# A minibinder against the Acinetobacter LprI N-terminal domain-containing protein

The binder covers a helical surface of the target, along with a neighbouring loop and a short strand. The helices present phenylalanine and leucine side chains, while the loop and strand offer backbone groups for hydrogen bonding. The target is the lysozyme inhibitor LprI N-terminal domain-containing protein from Acinetobacter, and the binder is a 70-residue minibinder that meets it mainly through strands.

Target sequence: MSLNFNLYTNKAFGCMVLLSVLACSSSYAYQPLCSNQSHPNYCKTQYKTQVDQINKLYFTSNLVTNAPLRLLQDTQHMWHSRLKQCKNKSCFEQQFNLRAEDLNAYSALNQSLTQHFIKYHHGKIAQPQTYLQIHQLDQNKMKIEGWMYRNPNASLDKLSFVFLAYLNNTDKTKVTNNETTCQYQFNYQKALLVVTSTNHVAKQNCQRFTGIYRLYD

Starting binder: MLIVPKDPKPKVVTKDGVTKQYAVREDRKGKLIAIVVIEKNGKLVSLTKPKAEIKKLEDGTYALKVLDES

Computed backbone of the complex, before any changes:
Amino acid sequence: MSLNFNLYTNKAFGCMVLLSVLACSSSYAYQPLCSNQSHPNYCKTQYKTQVDQINKLYFTSNLVTNAPLRLLQDTQHMWHSRLKQCKNKSCFEQQFNLRAEDLNAYSALNQSLTQHFIKYHHGKIAQPQTYLQIHQLDQNKMKIEGWMYRNPNASLDKLSFVFLAYLNNTDKTKVTNNETTCQYQFNYQKALLVVTSTNHVAKQNCQRFTGIYRLYD
Amino acid sequence: MLIVPKDPKPKVVTKDGVTKQYAVREDRKGKLIAIVVIEKNGKLVSLTKPKAEIKKLEDGTYALKVLDES
């Protein structure tokens, strides 16, 4: 992922321009959103409280989460890319709320029973961005939640197409999305999850959640 | 050298209006990673994962020495 997150977290302005300079650190560094006096619309004074909240939550989550640190990095990138697409106040506020909820979950909730999968295409995070979580609820039950993020400027009352399934640990491969009744085969290949559609449903696009997902661990 | 707790509470050091919060995390391969959050006068400045010497102690805490790249 070489999107806007790299503009915020990559010492690569110094590093990419200075890749021939040995003084450039190989360590990771992340600057707070809107800290470099750039003036995209989401950095205007009216959003200062939300920007400050996200910066605090992101930094705190990195200190305390037991979710994979690369997940926080990549989901921050994905979210920032969606935020940058916003054209109006309602869109910015919805994106700020969405990220705050995610970061609160990463910092406040134990992630050890959740597997996180992000869809990739040709070695890059897919567009539209698609994210699956598999939660172990107890010894025998799992819940799959997922989101394929829509254009954040869409004049719609939901920000994503939603995946929701409940399944038994003894058969983790046959999955029905309760939101659409589309059926899928989940093929677990170590660090990859391959999702294929196994039926057609009238007036539904069962292909939305198919593809190859990377496990974040 | 700092002693960093294992539990979710970071080690906090404040000097001259600069607050640094230190944590140690393990990646999936068991490698220890230092995380430093820097605030100045209540304002967030940066989050870094610097090069560091880290030793896990018998009581579950970490001895941490942050290194500059040079």

All structures and binding outcomes here come from prediction rather than experiment. Each design makes one change to the current lead, the best binder so far, which at first is the starting sequence.

## 1. Arg25 to Thr

The Arg25 to Thr variant of the binder is predicted to lose much of its affinity. In the lead, Arg25 on strand 3 hydrogen bonds to the backbone of target Thr65 and lies against target Leu69. The variant cannot be placed reliably on the target, plausibly because threonine is too short to reach that backbone. Arg25 stays.

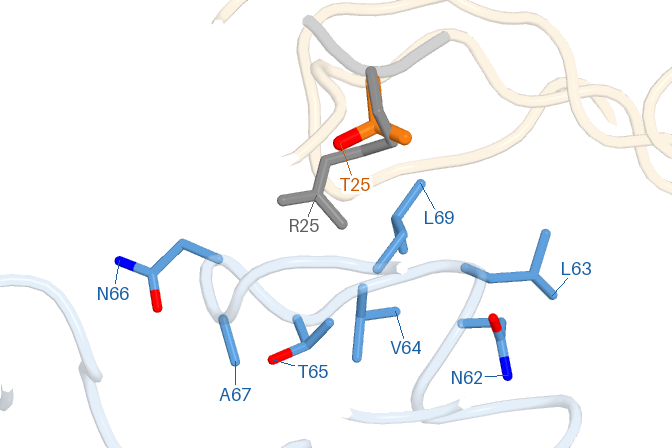
Arg25 to Thr is overlaid on the lead's pose, with the old side chain gray, the new one orange and target residues, including Thr65 and Leu69, blue. Only one of the repeated predictions is pictured each time, with dashes for its possible hydrogen bonds; the description keeps to bonds found in a majority of the models.

## 2. Ile35 to Met

In terms of predicted binding, Ile35 to Met is a large step backward from the current lead. Ile35 on strand 4 rests against target Leu69, and with methionine no dependable complex emerges. Both side chains are hydrophobic, so the compact, branched shape of isoleucine may be what matters. Ile35 is kept.

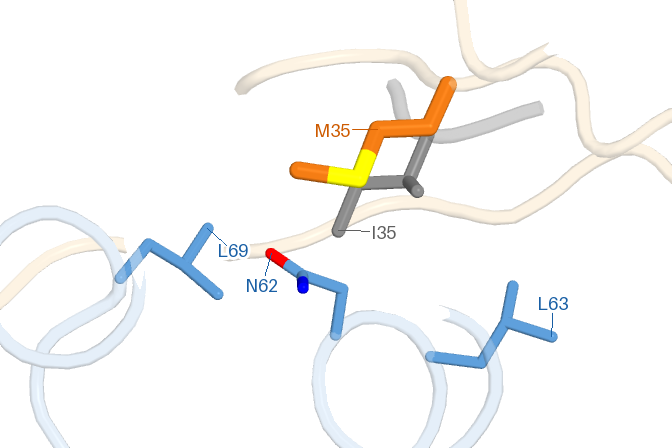
Ile35 to Met is overlaid on the lead's pose near target Asn62, Leu63 and Leu69.

## 3. Val37 to Trp

Changing Val37 to Trp is expected to leave a far weaker binder. Val37 on strand 4 sits against Phe59 and Leu63 of the target helix. The variant has no well-defined binding position, and a likely reason is that the indole ring cannot fit where valine does. The lead keeps Val37.

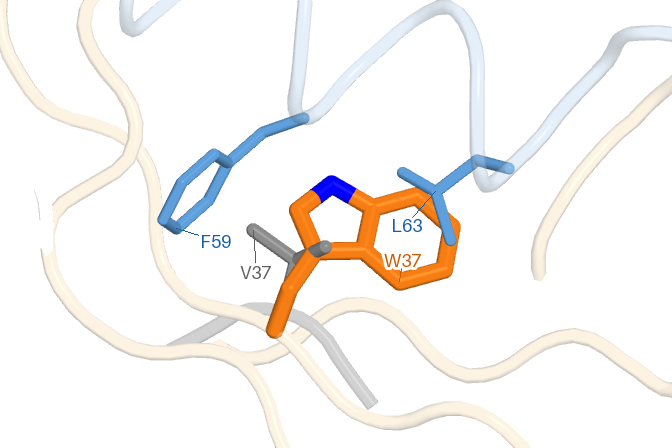
Val37 to Trp is overlaid on the lead's pose beside target Phe59 and Leu63.

## 4. Thr48 to Ser

The Thr48 to Ser variant seems, in the models, to bind less strongly than the current lead. Thr48 on strand 5 touches target Ala29, while the variant's placement is uncertain. Serine lacks threonine's methyl group and favors strands less, and either difference could weaken the pairing with the target strand. Thr48 stays.

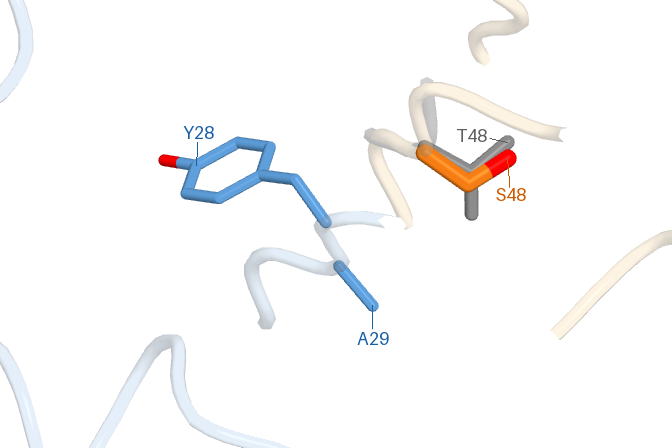
Thr48 to Ser is overlaid on the lead's pose beside target Tyr28 and Ala29.

## 5. Ile33 to Asn

The Ile33 to Asn variant gains predicted affinity. Ile33 on strand 4 has no consistent partner on the target, whereas asparagine meets target Leu69. Binder Ile35 also picks up a contact with target Asn62, so the smaller side chain may let the strand settle closer. This design becomes the current lead.

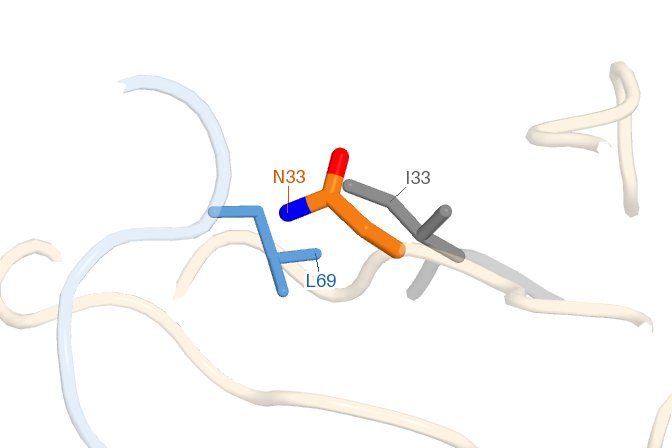
Ile33 to Asn is shown with target Leu69.

## 6. Leu47 to Ile

For modelled binding, Leu47 to Ile is a major setback relative to the current lead. Leu47 on strand 5 forms a backbone-to-backbone hydrogen bond with target Tyr30 and nestles among target Tyr30, Phe59 and Asn62. The isoleucine variant finds no convincing fit. Since the residues are isomers, branching next to the backbone probably gives an unsuitable shape for this site. Leu47 is retained.

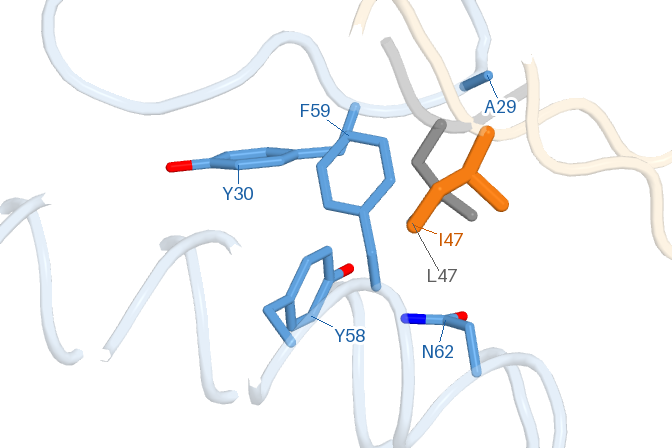
Leu47 to Ile is shown among target Tyr30, Tyr58, Phe59 and Asn62.

## 7. Arg28 to Tyr

Changing Arg28 to Tyr is predicted to make the binder much weaker. In the current lead, this loop arginine donates hydrogen bonds to the backbone of target Gln111 and Thr114. The variant's binding mode is unresolved, perhaps because a rigid, neutral ring cannot reach those groups as a flexible, charged chain can. The change is dropped.

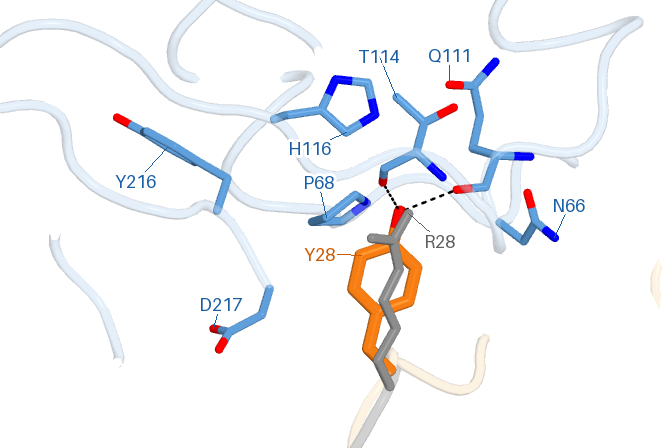
Binder Arg28 to Tyr is shown near target Gln111, Thr114 and Asp217.

## 8. Val45 to Ala

In the models, the Val45 to Ala variant appears to bind about as strongly as the current lead. Val45 on strand 5 only grazes target Tyr30, Gln31 and Pro32, and alanine still brushes the latter two. Such a peripheral side chain probably contributes little. The lead retains Val45.

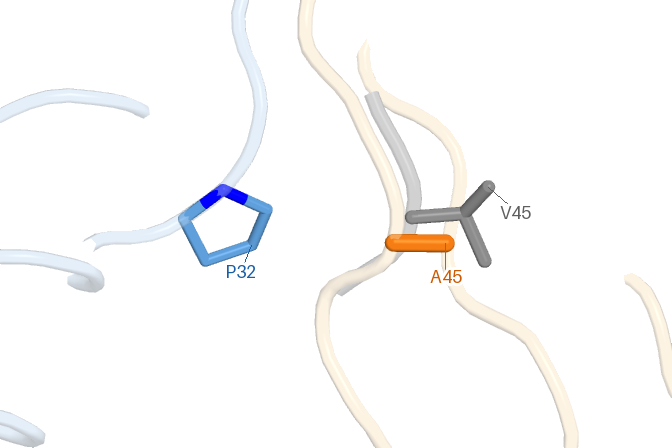
Val45 to Ala is shown beside target Pro32.

## 9. Arg25 to Phe

The Arg25 to Phe variant suffers a large loss of computed affinity. Arg25 now lies against target Thr65 and Leu69 and bonds to the Thr65 backbone, while the variant yields no trustworthy complex. Phenylalanine offers bulk but no side-chain hydrogen bond donor. Taken with the threonine result, this suggests that the position needs both reach and a donor, and Arg25 stays.

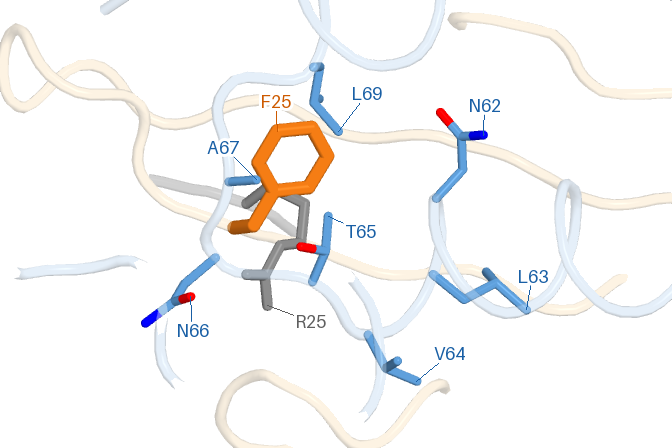
Arg25 to Phe is overlaid on the lead's pose near target Asn62, Thr65 and Leu69.

## 10. Ile35 to Gln

In predicted binding, Ile35 to Gln falls far behind the current lead. Ile35 is surrounded by target Asn62, Leu63 and Leu69, and the glutamine variant cannot be positioned with any certainty. Burying an amide between leucines is likely to be costly, and glutamine, like methionine, lacks isoleucine's branch near the backbone. Ile35 remains.

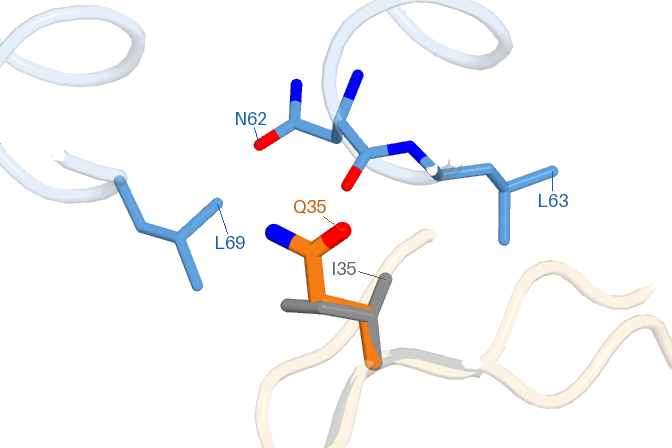
Ile35 to Gln is overlaid on the lead's pose near target Asn62, Leu63 and Leu69.

## 11. Ala23 to Tyr

Changing Ala23 to Tyr is expected to weaken binding greatly. The methyl group of Ala23 on strand 3 meets target Leu63, which binder Gln21 and Val37 also touch. No clear bound arrangement emerges with tyrosine, whose ring would probably push these closely fitted surfaces apart. Ala23 is kept.

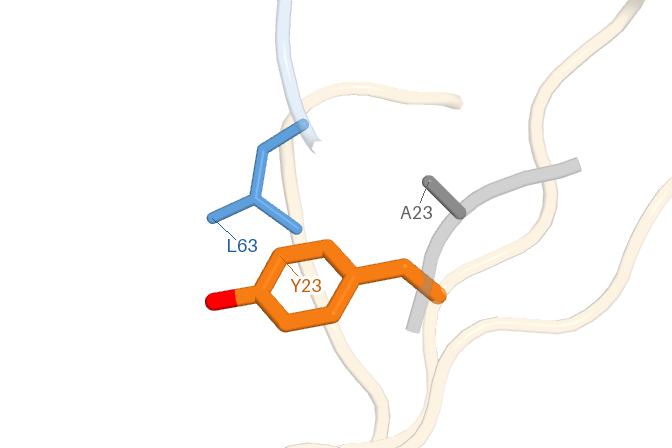
Ala23 to Tyr is shown with target Leu63.

## 12. Asn33 to Val

The Asn33 to Val variant seems, by prediction, to bind about as well as the current lead. Valine gives up asparagine's contact with target Leu69, while binder Arg28 gains one with target Asp217. Neither the amide nor its Leu69 contact therefore looks essential, and the useful feature of both residues may be that they are smaller than isoleucine. Asn33 stays in the lead.

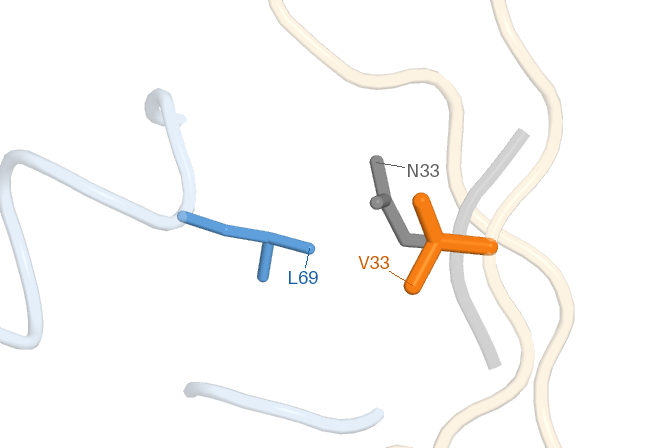
Asn33 to Val is shown with target Leu69.

## 13. Leu47 to Asn

The Leu47 to Asn variant loses a great deal of predicted affinity. Leucine fills the space among target Tyr30, Phe59 and Asn62, and without it the binder has no reliable placement. Asparagine branches at the same point as leucine but is polar. Alongside the isoleucine result, this implies that the aromatic-lined site needs both leucine's shape and its hydrophobicity. Leu47 stays.

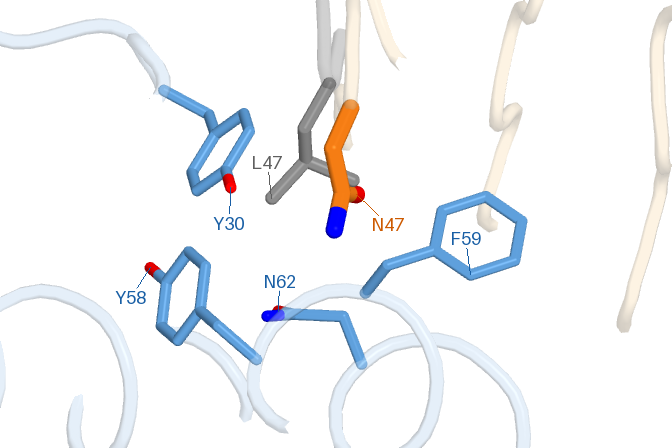
Leu47 to Asn is shown among target Tyr30, Tyr58, Phe59 and Asn62.

## 14. Arg28 to Lys

In terms of computed binding, Arg28 to Lys is an improvement over the current lead. Lysine keeps the hydrogen bond to the backbone of target Gln111, loses the one to target Thr114 and rests against target Asp217. Elsewhere, binder Arg25 loses its packing against target Thr65. A slimmer, still positive side chain may sit better beside the acidic residue, although the contacts do not clearly explain the gain. Lys28 joins Asn33 in the new lead.

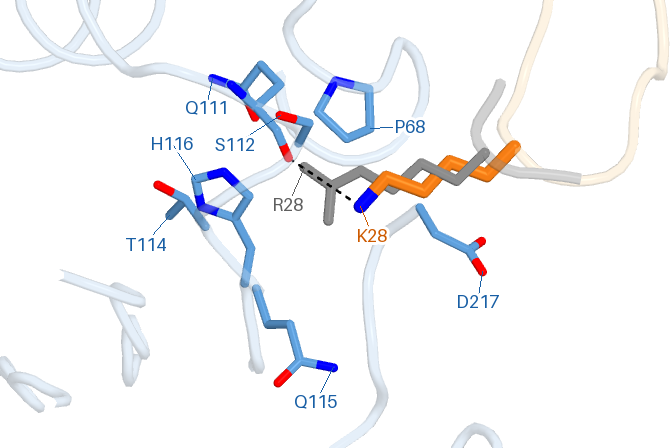
Arg28 to Lys is shown near target Gln111, Thr114 and Asp217.

## 15. Asp68 to Leu

Changing Asp68 to Leu is predicted to leave a weaker binder. Asp68, in a loop near the binder's C-terminus, hydrogen bonds to target Ser27, whereas leucine makes no lasting contact. Binder Ile35 gains a contact with target Leu63, but this apparently does not make up for the lost polar link. Asp68 is retained.

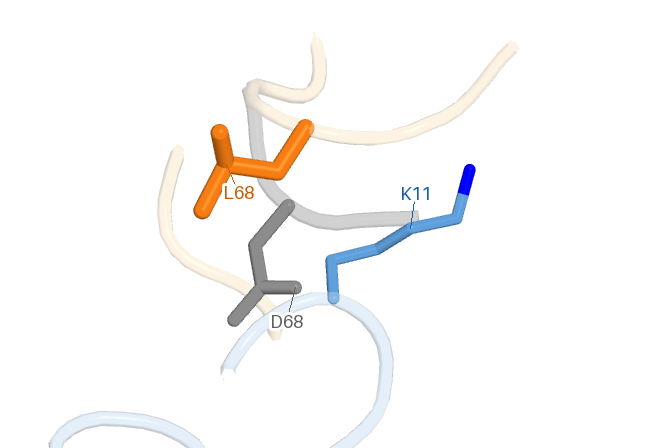
Asp68 to Leu is shown with target Lys11, the earlier binder overlaid on the variant's pose.

## 16. Asp7 to Gln

The Asp7 to Gln variant appears in the models to bind more strongly than the current lead. Asp7 sits in a loop with no regular target contact, while glutamine hydrogen bonds to the backbone of target Leu63 and Thr65. Its extra length and its amide, which can donate as well as accept, probably make this possible. Gln7 is carried forward.

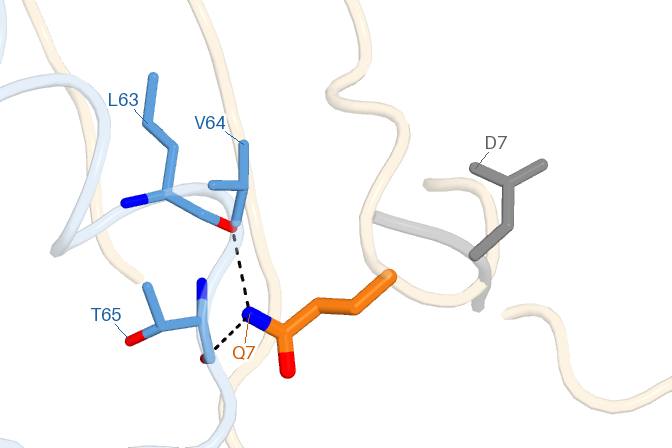
Asp7 to Gln is shown with target Leu63, Val64 and Thr65.

## 17. Leu44 to Trp

The Leu44 to Trp variant shows a steep drop in predicted affinity. Leu44 on strand 5 lies against Asn55 and Phe59 of the target helix. With tryptophan the complex is poorly defined, most likely because the larger ring crowds the helix. The lead keeps Leu44.

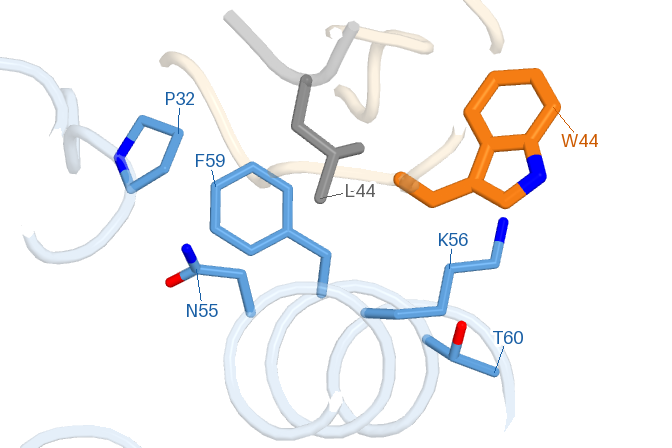
Leu44 to Trp is overlaid on the lead's pose near target Asn55, Lys56 and Phe59.

## The best design and what the target wants

The best design combines Ile33 to Asn, Arg28 to Lys and Asp7 to Gln. It is predicted to bind far better than the starting binder, and its interface is modelled with confidence.

Final binder: MLIVPKQPKPKVVTKDGVTKQYAVREDKKGKLNAIVVIEKNGKLVSLTKPKAEIKKLEDGTYALKVLDES

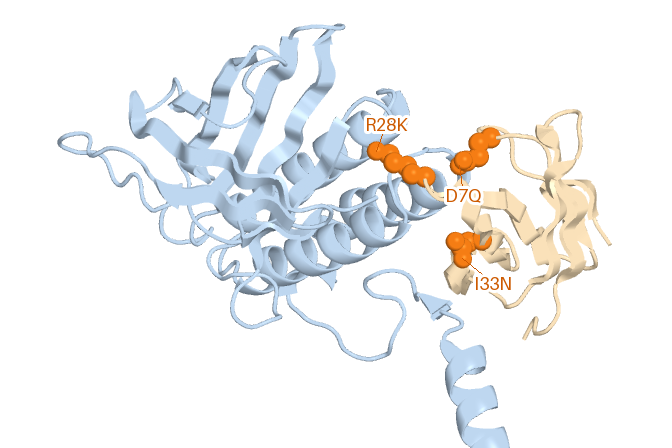
The whole final complex is shown with the target pale blue, the binder pale orange and the side chains that differ from the start as orange spheres.

The predictions favor a closely fitted, aliphatic binder face over target Phe59, Leu63 and Leu69. On the binder this means a small Ala23, branched Ile35 and Val37, and leucines at 44 and 47. Binder Leu47 and Lys49 also pair through their backbones with target Tyr30 and Tyr28, and threonine is preferred to serine between them.

Around this core, the models favor long polar side chains that reach the target backbone. Binder Arg25 bonds to target Asn62, Thr65 and Ala67 in the final complex, and binder Gln7 to target Leu63 and Thr65. Binder Asp68 holds target Ser27, and binder Glu39 forms a salt bridge with target Lys56, though no design tests that pair. Lysine is the preferred residue of those tried at binder position 28, even though it is not among the final contacts. Binder position 33 accepts Asn or Val, and position 45 Val or Ala.

The predictions argue against aromatic side chains at binder positions 23, 25, 28, 37 and 44, against polar or differently shaped replacements for Ile35 and Leu47, and against shortening Arg25 or making Asp68 hydrophobic.